A tryptophan on a strand near the C-terminus is the most distinctive residue of this site on the sliding clamp, a protein that encircles DNA during replication. Around it lie aliphatic side chains and loops rich in lysine. The binder is a helical miniprotein of 71 residues. Every structure here is computed, and every effect on binding is judged from those models rather than measured.

Target sequence: MQLNVKTINVLKNFSTINPSIVLKPGNVVTTISPNKTIMAKATIPDEFGGLYGIYALNRFISALSLFENPSIDFGKESARISSENRSVVYHYSDPSVIMVPPDREIKLPTVDVEFKLTERNLQMVMKALGVLSLPEIAVVGDGETVSLQAIDSKAGSADTYSIEVGHTDKAFRAIFRAENMKMMGGDYTVKLSSKGISQFIGQEAEYWIAIEATSTW

Starting binder: GELERLRAILEEAQRRMGADRALPDEAVDAMNNVQRYLFEVIITGEADDDEADELHRILRGYVDEYVRRTQ

In silico complex, binder last:
């Protein structure tokens, strides 16, 4: 089979969440971070025929990059990646040594806040985090607007960045570690639960991200 | 287990707040660990719902008081 570029991009993004992955029969790819602060799910245009433990996901992706448009033959114990007279063999690991998310639909216990987040606004706040070396993103409602902020909640007088992204009649402050903001570029519908979980629903992938305990609702 | 350990840490933090003592850094870490555990319970669906809800209620009580004292 030849992997669609969208599938490769999903695998690249998911490799930033977990260095390993288990590919399952079908067209759905999932991953969960080792410290269990992020789960991700994507429906891809390719379909896998079996269960394959990919312990070193970056190594697998790098092996694909040796070729412009390789064919992959997923065998019992290894995948053969080939183009013309060249080939690479990648040996699977036992799926049982890889942390995987549960095979269930995740239902948020509550949806306390919902808003739209454009790719532009997400990119702007992520850039501000880097420029200002800030460790956190907050989603803040002041009773009129929802804003997305780059902050340091432990610093009494840190520089901040803020952008208005929507409207709300609620007062709240949902804090995220910047290191957990691993979603792909794109537009998202964002759902926040006061029970400590968020859901970022995009066109390419869907993410559940832990909300920090010091958030207020 | 882990739930029982996290509960004990939060109860000690509550006792310190009731005595008007400064919260240690360990108490902030415990709040975050409890929140991470609750996230895991939601993702996996494996914990008893009543226990998770009780721990969440206890966590919110501590966090609300912590925020009130520091802001």
């Amino acid at each position: 089979m030849q992997l669609n570029v969208k599938t490769i991009n999903v695998l690249k993004n998911f490799s930033t969440i977990n260095p390993s992955i288990v590919l399952k029969p079908g067209n759905v790819v999932t991953t969960i971070s080792p410290n269990k602060t992020i789960m991700a799910k994507a429906t891809i245009p390719d379909e896998f025929g079996g269960l394959y433990g990919i312990y070193a996901l970056n190594r697998f992706i790098s092996a694909l990059s040796l070729f412009e448009n390789p064919s992959i033959d997923f065998g019992k114990e290894s995948a053969r990646i080939s183009s013309e007279n060249r080939s690479v063999v990648y040996h699977y690991s036992d799926p049982s040594v890889i942390m995987v998310p549960p095979d269930r639909e995740i239902k948020l216990p509550t949806v306390d806040v919902e808003f739209k987040l454009t790719e532009r606004n997400l990119q702007m706040v992520m850039k501000a985090l880097g420029v200002l070396s800030l460790p956190e993103i907050a989603v803040v409602g002041d009773g009129e607007t929802v804003s997305l902020q780059a902050i340091d909640s432990k610093a009494g007088s840190a520089d901040t960045y803020s952008i208005e992204v929507g409207h709300t009649d609620k007062a709240f402050r949902a804090i995220f570690r910047a290191e957990n903001m691993k979603m792909m570029g794109g537009d998202y519908t964002v759902k926040l639960s006061s029970k400590g979980i968020s859901q970022f629903i995009g066109q390419e992938a869907e993410y559940w991200i832990a909300i920090e305990a010091t958030s207020t609702w | 287990g882990e739930l029982e350990r996290l509960r004990a840490i939060l109860e000690e933090a509550q006792r310190r707040m009731g005595a008007d003592r400064a919260l240690p850094d360990e108490a902030v870490d415990a709040m975050n660990n409890v929140q991470r555990y609750l996230f895991e319970v939601i993702i996996t669906g494996e914990a008893d719902d009543d226990e998770a809800d009780e721990l969440h209620r206890i966590l919110r009580g501590y966090v609300d008081e912590y925020v009130r004292r520091t802001q």

Each mutant carries one substitution in the binder and is compared with the reference, the best design up to that point. The starting binder is the first reference.

## Mutant 1: Q35H

Does Q35H make the binder stick better to the target?

Result: No, predicted binding is far worse. Q35, in the binder's second helix, hydrogen-bonds to the backbone of target K195 and rests against target A213. With histidine, the model finds no reliable placement for the binder. A rigid ring may be unable to reach the backbone as the flexible glutamine does, though without a trustworthy structure this is only an inference.

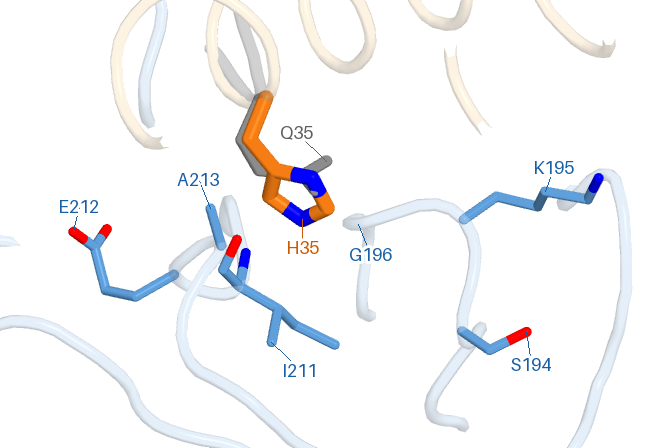
Q35H beside target K195, G196 and A213, with the old side chain in gray, the new one in orange and target residues in blue. Only one of the repeated predictions is pictured each time, with dashes for its possible hydrogen bonds; some don't hold up in repeat predictions, and the text doesn't count them.

## Mutant 2: D53E

What is the call on D53E: keep, cut or indifferent?

Result: Indifferent; predicted binding is flat. D53, in the binder's third helix, only grazes target K195. The longer glutamate reaches that lysine and forms a salt bridge. Surface charge pairs often earn little because both partners are already well served by water, which may be the case here. The reference keeps D53.

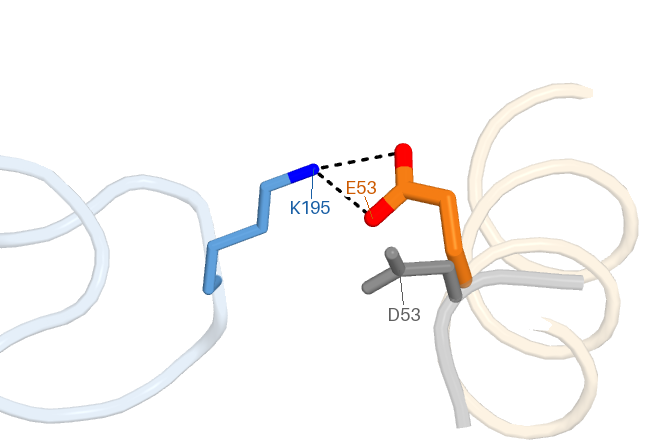
D53E with target K195.

## Mutant 3: G45W

How does G45W stack up against the reference?

Result: Far behind it in predicted binding. G45 lies in the loop after the binder's second helix and just brushes target R104. The tryptophan mutant has no dependable modelled complex. Glycine permits backbone angles that other residues find costly, so the turn may need that freedom, or may simply lack room for a side chain.

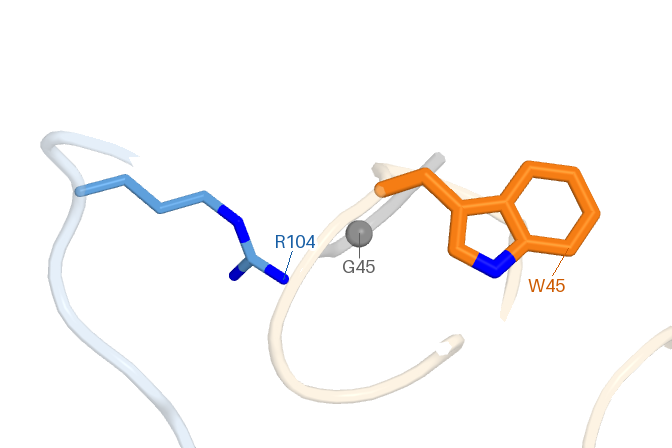
G45W with target R104.

## Mutant 4: F39Q

Would F39Q hurt the binder's grip on the target?

Result: Yes, it is predicted to weaken it greatly. F39, in the binder's second helix, nestles among target K36, T37, I197, W208, I209 and A210, a largely nonpolar pocket. With glutamine, the binder cannot be placed with confidence. A slim, polar side chain probably leaves the pocket underfilled while bringing in an amide that needs hydrogen-bond partners.

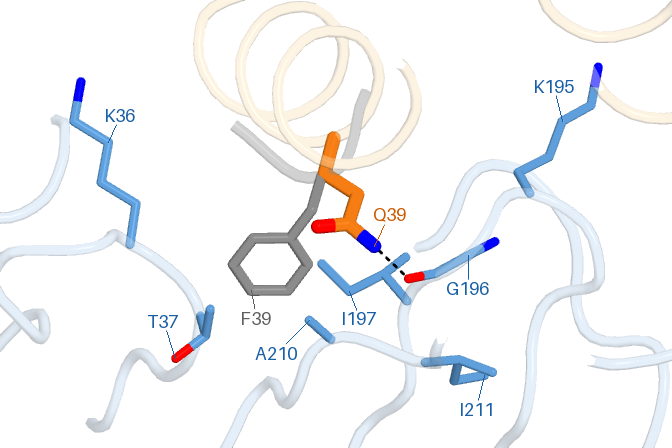
F39Q among target K36, T37, I197 and A210.

## Mutant 5: F39E

Would F39E help or hurt the interaction?

Result: Hurt, and badly, according to the prediction. The phenylalanine's contacts in the pocket again give way to an uncertain complex. Although target K36 offers a positive charge nearby, a carboxylate is expensive to bury beside isoleucines, and glutamate has no ring to fill the space.

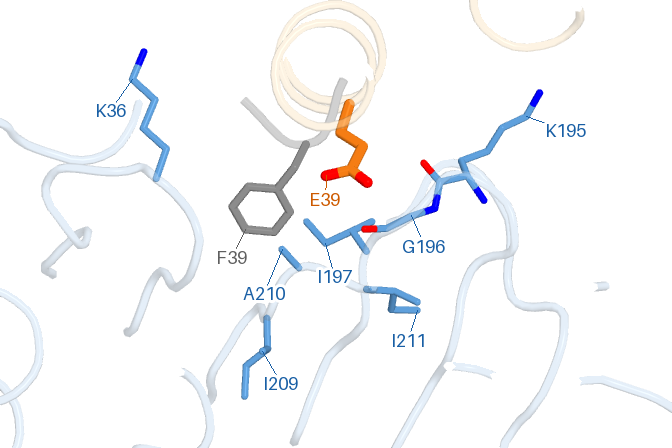
F39E among target K36, I197, I209 and A210.

## Mutant 6: I42F

Does I42F improve the binder's hold?

Result: No, predicted binding stays roughly where it was. I42, late in the binder's second helix, leans on target P109 and I197, and its backbone hydrogen-bonds to target R104. Phenylalanine preserves these contacts and finds no new partner. This hydrophobic patch seems to accept either shape without rewarding the extra bulk, and I42 stays.

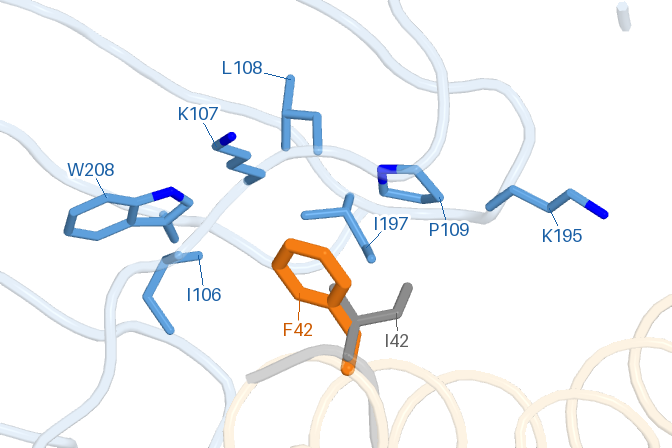
I42F near target I106, P109, I197 and W208.

## Mutant 7: V67H

Keep, cut or indifferent: where does V67H fall?

Result: Keep; predicted binding improves by a large margin. V67, near the end of the binder's third helix, touches target T216, whereas H67 has no lasting contact with the target. The gains appear elsewhere, as the binder settles into a different pose. Binder E11 and D25 form salt bridges with target K195 and K154, respectively, and binder Q14 hydrogen-bonds to the backbone of target A213.

Meanwhile the third helix loosens its hold: binder H56 leaves target K195 and the S194 backbone, and binder R60 loses its bond to the target S215 backbone. The benefit probably comes from this exchange, although the contacts do not reveal why histidine prompts it. The V67H mutant becomes the reference.

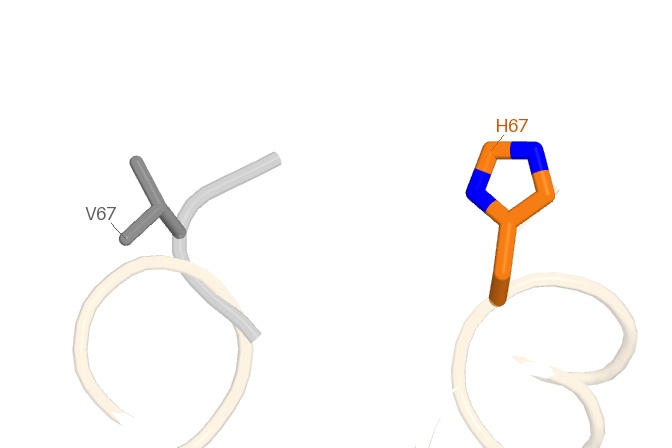
V67H, with the old binder laid onto the new pose and no target residue close enough to be drawn.

## Mutant 8: G45S

How does G45S compare with the reference?

Result: Behind it, with weaker predicted binding. Serine skims target R104 just as glycine does, but the wider interface slips back toward the starting arrangement. The new bonds from binder E11, Q14 and D25 disappear. Binder Q35 and H56 regain their bonds to the target backbone, and binder D53 pairs with target K195. Since both a small and a large replacement fare poorly, the loop may depend on glycine's backbone freedom.

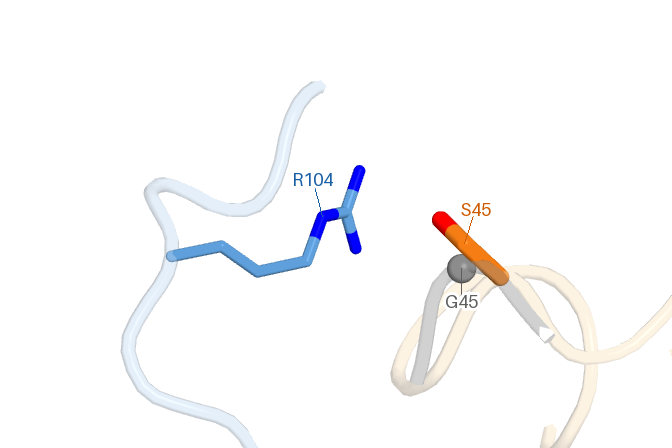
G45S with target R104.

## Mutant 9: R36Y

Would R36Y weaken the binder's grip?

Result: No, it is predicted to improve it. R36, in the binder's second helix, lies against target T37. Tyrosine keeps that contact, extends across target A210 and E212, and hydrogen-bonds to E212. Binder N32 also gains a hydrogen bond to that glutamate. A broad ring with a polar tip appears well suited to a surface that mixes small side chains with an acid. The reference now carries both R36Y and V67H.

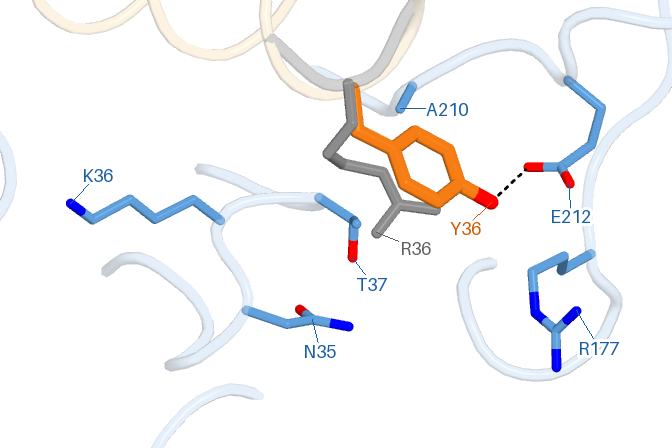
R36Y near target T37, R177, A210 and E212.

## Mutant 10: F39S

Does F39S help the interaction or hurt it?

Result: Hurt; the computed loss is large. Serine hydrogen-bonds to the backbone of target G196 but gives up the phenylalanine's packing throughout the pocket. Binder Q35 picks up a bond to the target E212 backbone, and binder I43 meets target I197. These additions apparently cannot pay for the nonpolar space that such a small side chain vacates.

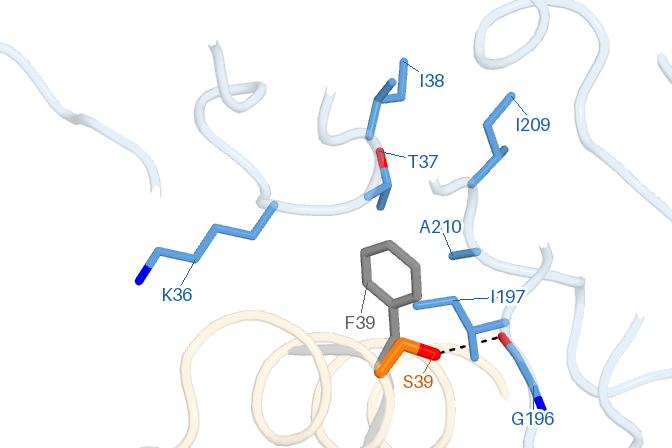
F39S among target K36, T37, G196, I197 and A210.

## Mutant 11: L55V

Does the binder stick better with L55V?

Result: No, predicted binding is about the same. Position 55 lies in the binder's third helix, and neither leucine nor valine engages the target in any sustained way. Shortening a side chain away from the interface seems to matter little here, and the reference keeps L55.

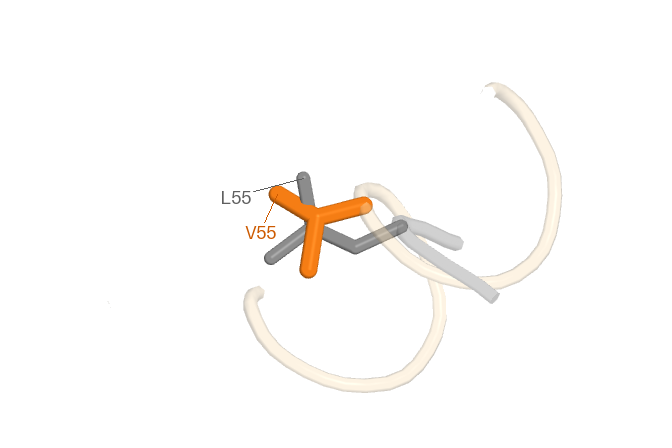
L55V, with no target residue close enough to be drawn.

## Mutant 12: F39I

What is the verdict on F39I: keep, cut or indifferent?

Result: Cut; predicted binding worsens sharply. Isoleucine still touches target I197 and A210 and adds G196, but it misses target K36, T37, W208 and I209. The neighbours shift too: binder I43 trades target M39 for P102, binder T44 loses target P102, and binder V28 meets target T214. Hydrophobicity alone therefore looks insufficient. Taken together, the substitutions at this position suggest that the pocket needs the length and flat face of the ring.

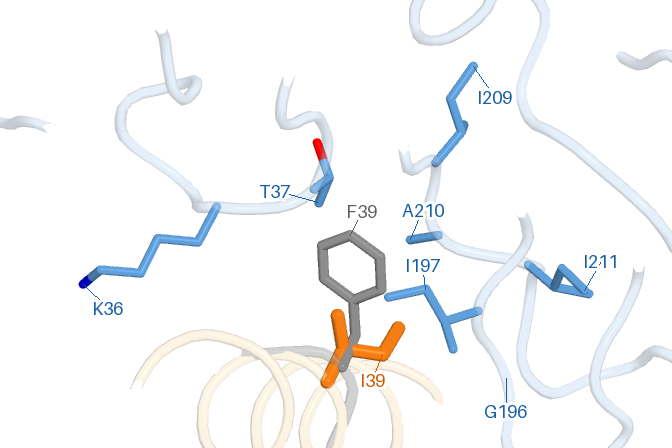
F39I among target K36, T37, G196, I197 and A210.

## Mutant 13: A52L

Where does A52L stand against the reference?

Result: Roughly level in predicted binding. A52, in the binder's third helix, makes no persistent contact with the target, and the larger leucine makes none either. Added hydrophobic surface has little to offer an interface that it does not reach, so A52 stays.

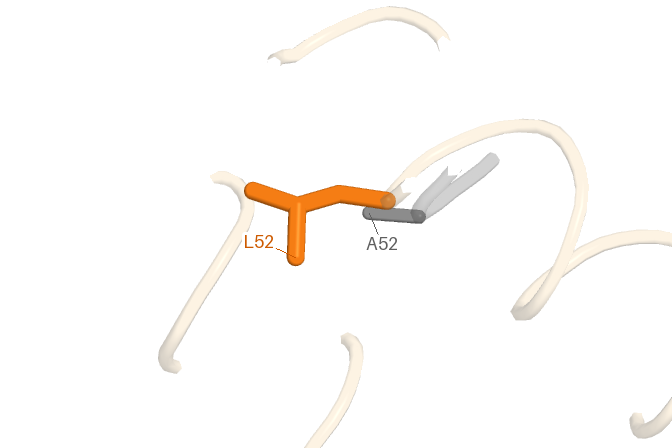
A52L, with no target residue near enough to be shown.

## Mutant 14: R21M

Would R21M loosen the binder's hold?

Result: No, binding is expected to hold steady. R21, in the loop before the binder's second helix, hydrogen-bonds to the backbone of target G156. Methionine loses this bond and only brushes the target loop from S153 to G156. A link between two loops at the edge of the site may contribute little, or the light new contact may offset its loss. The reference keeps R21.

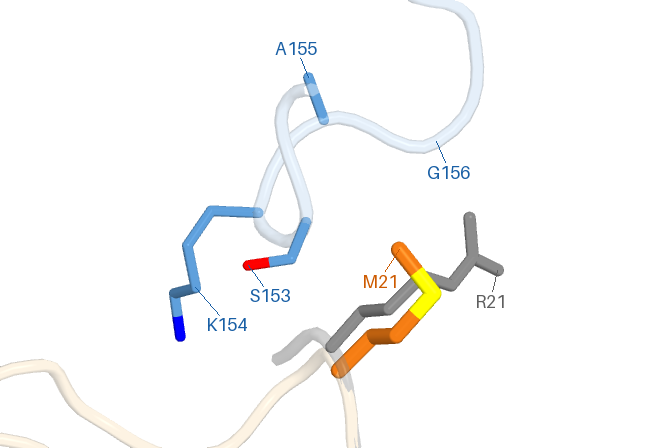
R21M beside target S153, K154, A155 and G156.

## Mutant 15: I43Y

Would I43Y be a help or a hindrance?

Result: A serious hindrance to predicted binding. I43, at the end of the binder's second helix, fits against target M39, I106 and W208, while its backbone hydrogen-bonds to target R104. Tyrosine retains the I106 contact and the R104 bond, reaches target I32 and P102, and hydrogen-bonds to the target K36 backbone.

However, it loses target M39 and W208, and binder Q35 comes away from target G196. The long ring probably cannot occupy the recess that isoleucine fills, and its new contacts seem a poor substitute for that close fit.

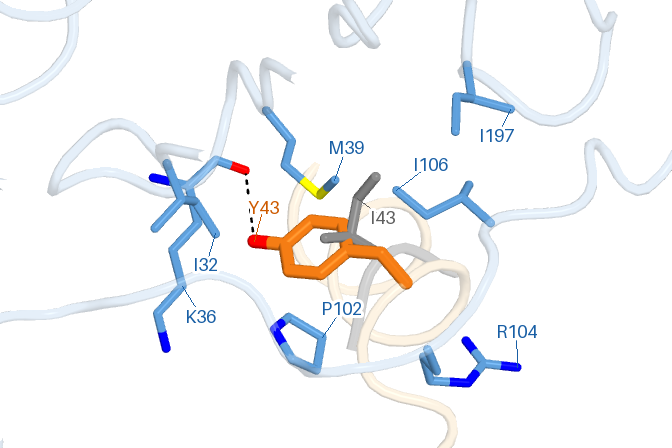
I43Y among target I32, K36, M39, P102, R104 and I106.

## Mutant 16: Y36I

Does Y36I give a tighter complex?

Result: No, it makes predicted binding much worse. Binder Y36 spans target T37, A210 and E212, whereas isoleucine touches only T37. Short, branched and lacking a hydroxyl, it neither covers the same surface nor hydrogen-bonds to E212. That likely accounts for at least part of the drop.

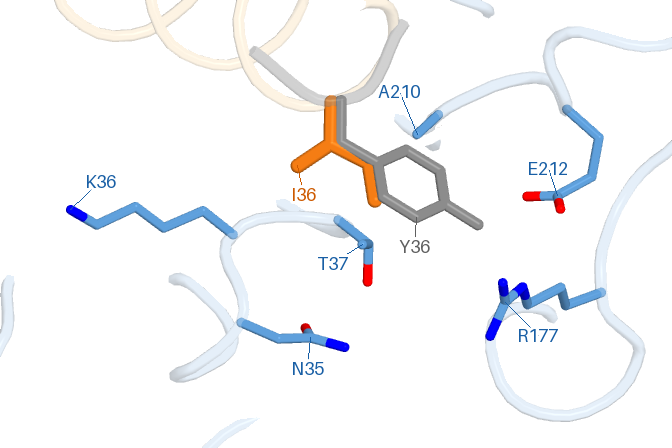
Y36I near target T37, A210 and E212.

## Mutant 17: M31F

Is M31F one to keep, one to cut, or a matter of indifference?

Result: Cut; predicted binding worsens. M31, in the binder's second helix, rests on target A213, and phenylalanine does the same. The contacts do not explain the decline. One possibility is that flexible methionine adapts to this spot more easily than a rigid ring.

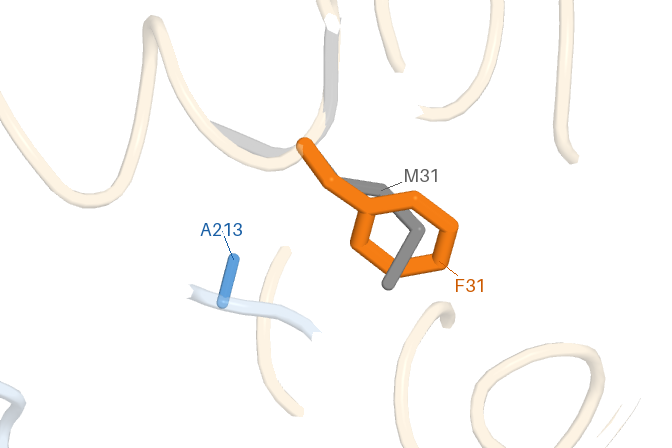
M31F with target A213.

## Mutant 18: Y36N

How does Y36N measure up to the reference?

Result: Behind it in predicted binding. Asparagine makes only glancing contact with target T37 and A210 and loses the tyrosine's bond to target E212. Binder N32 also loses its bond to E212, and binder Q35 leaves target G196. Polarity without reach appears inadequate. The penalty is milder than with isoleucine, a difference the contacts leave unexplained.

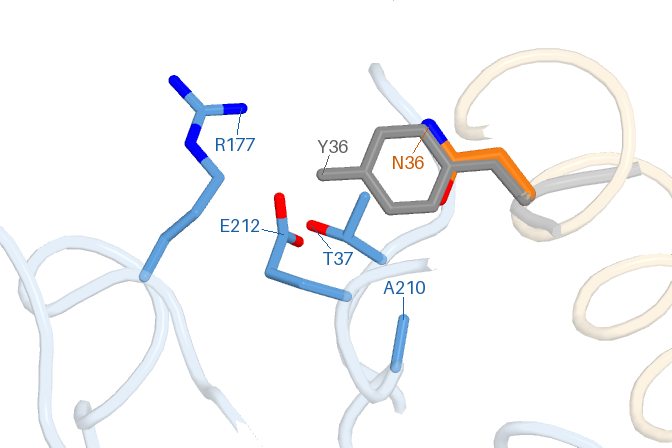
Y36N near target T37, A210 and E212.

## What the target wants

The best design overall carries R36Y and V67H. Its predicted binding is far better than that of the starting binder, and its interface is modelled with confidence.

Final binder: GELERLRAILEEAQRRMGADRALPDEAVDAMNNVQYYLFEVIITGEADDDEADELHRILRGYVDEYHRRTQ

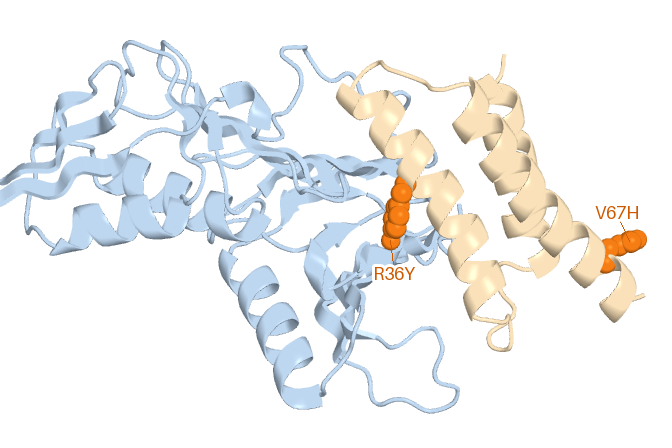
The whole final complex, with the target in pale blue, the binder in pale orange and the side chains that differ from the start as orange spheres.

The predictions favor an interface carried by the binder's second helix. They call for phenylalanine at position 39, in the pocket around target I197, W208 and A210, and a compact hydrophobic side chain such as isoleucine at 43, against target M39, I106 and W208. Position 42 accepts isoleucine or phenylalanine. At 36 they favor tyrosine, which combines a broad ring with a hydrogen bond to target E212.

Around this core, the models prefer the flexible Q35 and M31 to the rings tried there, and glycine in the loop at 45. They also favor histidine at 67, apparently for a pose in which binder E11 and D25 pair with target K195 and K154. The substitutions tried at binder positions 21, 52, 53 and 55 make little predicted difference.

The changes to avoid, on these predictions, are polar, charged or shorter residues at binder position 39, tyrosine at 43, short side chains at 36 and added bulk at 45. A new hydrogen bond is not expected to make up for lost packing in this site's hydrophobic core.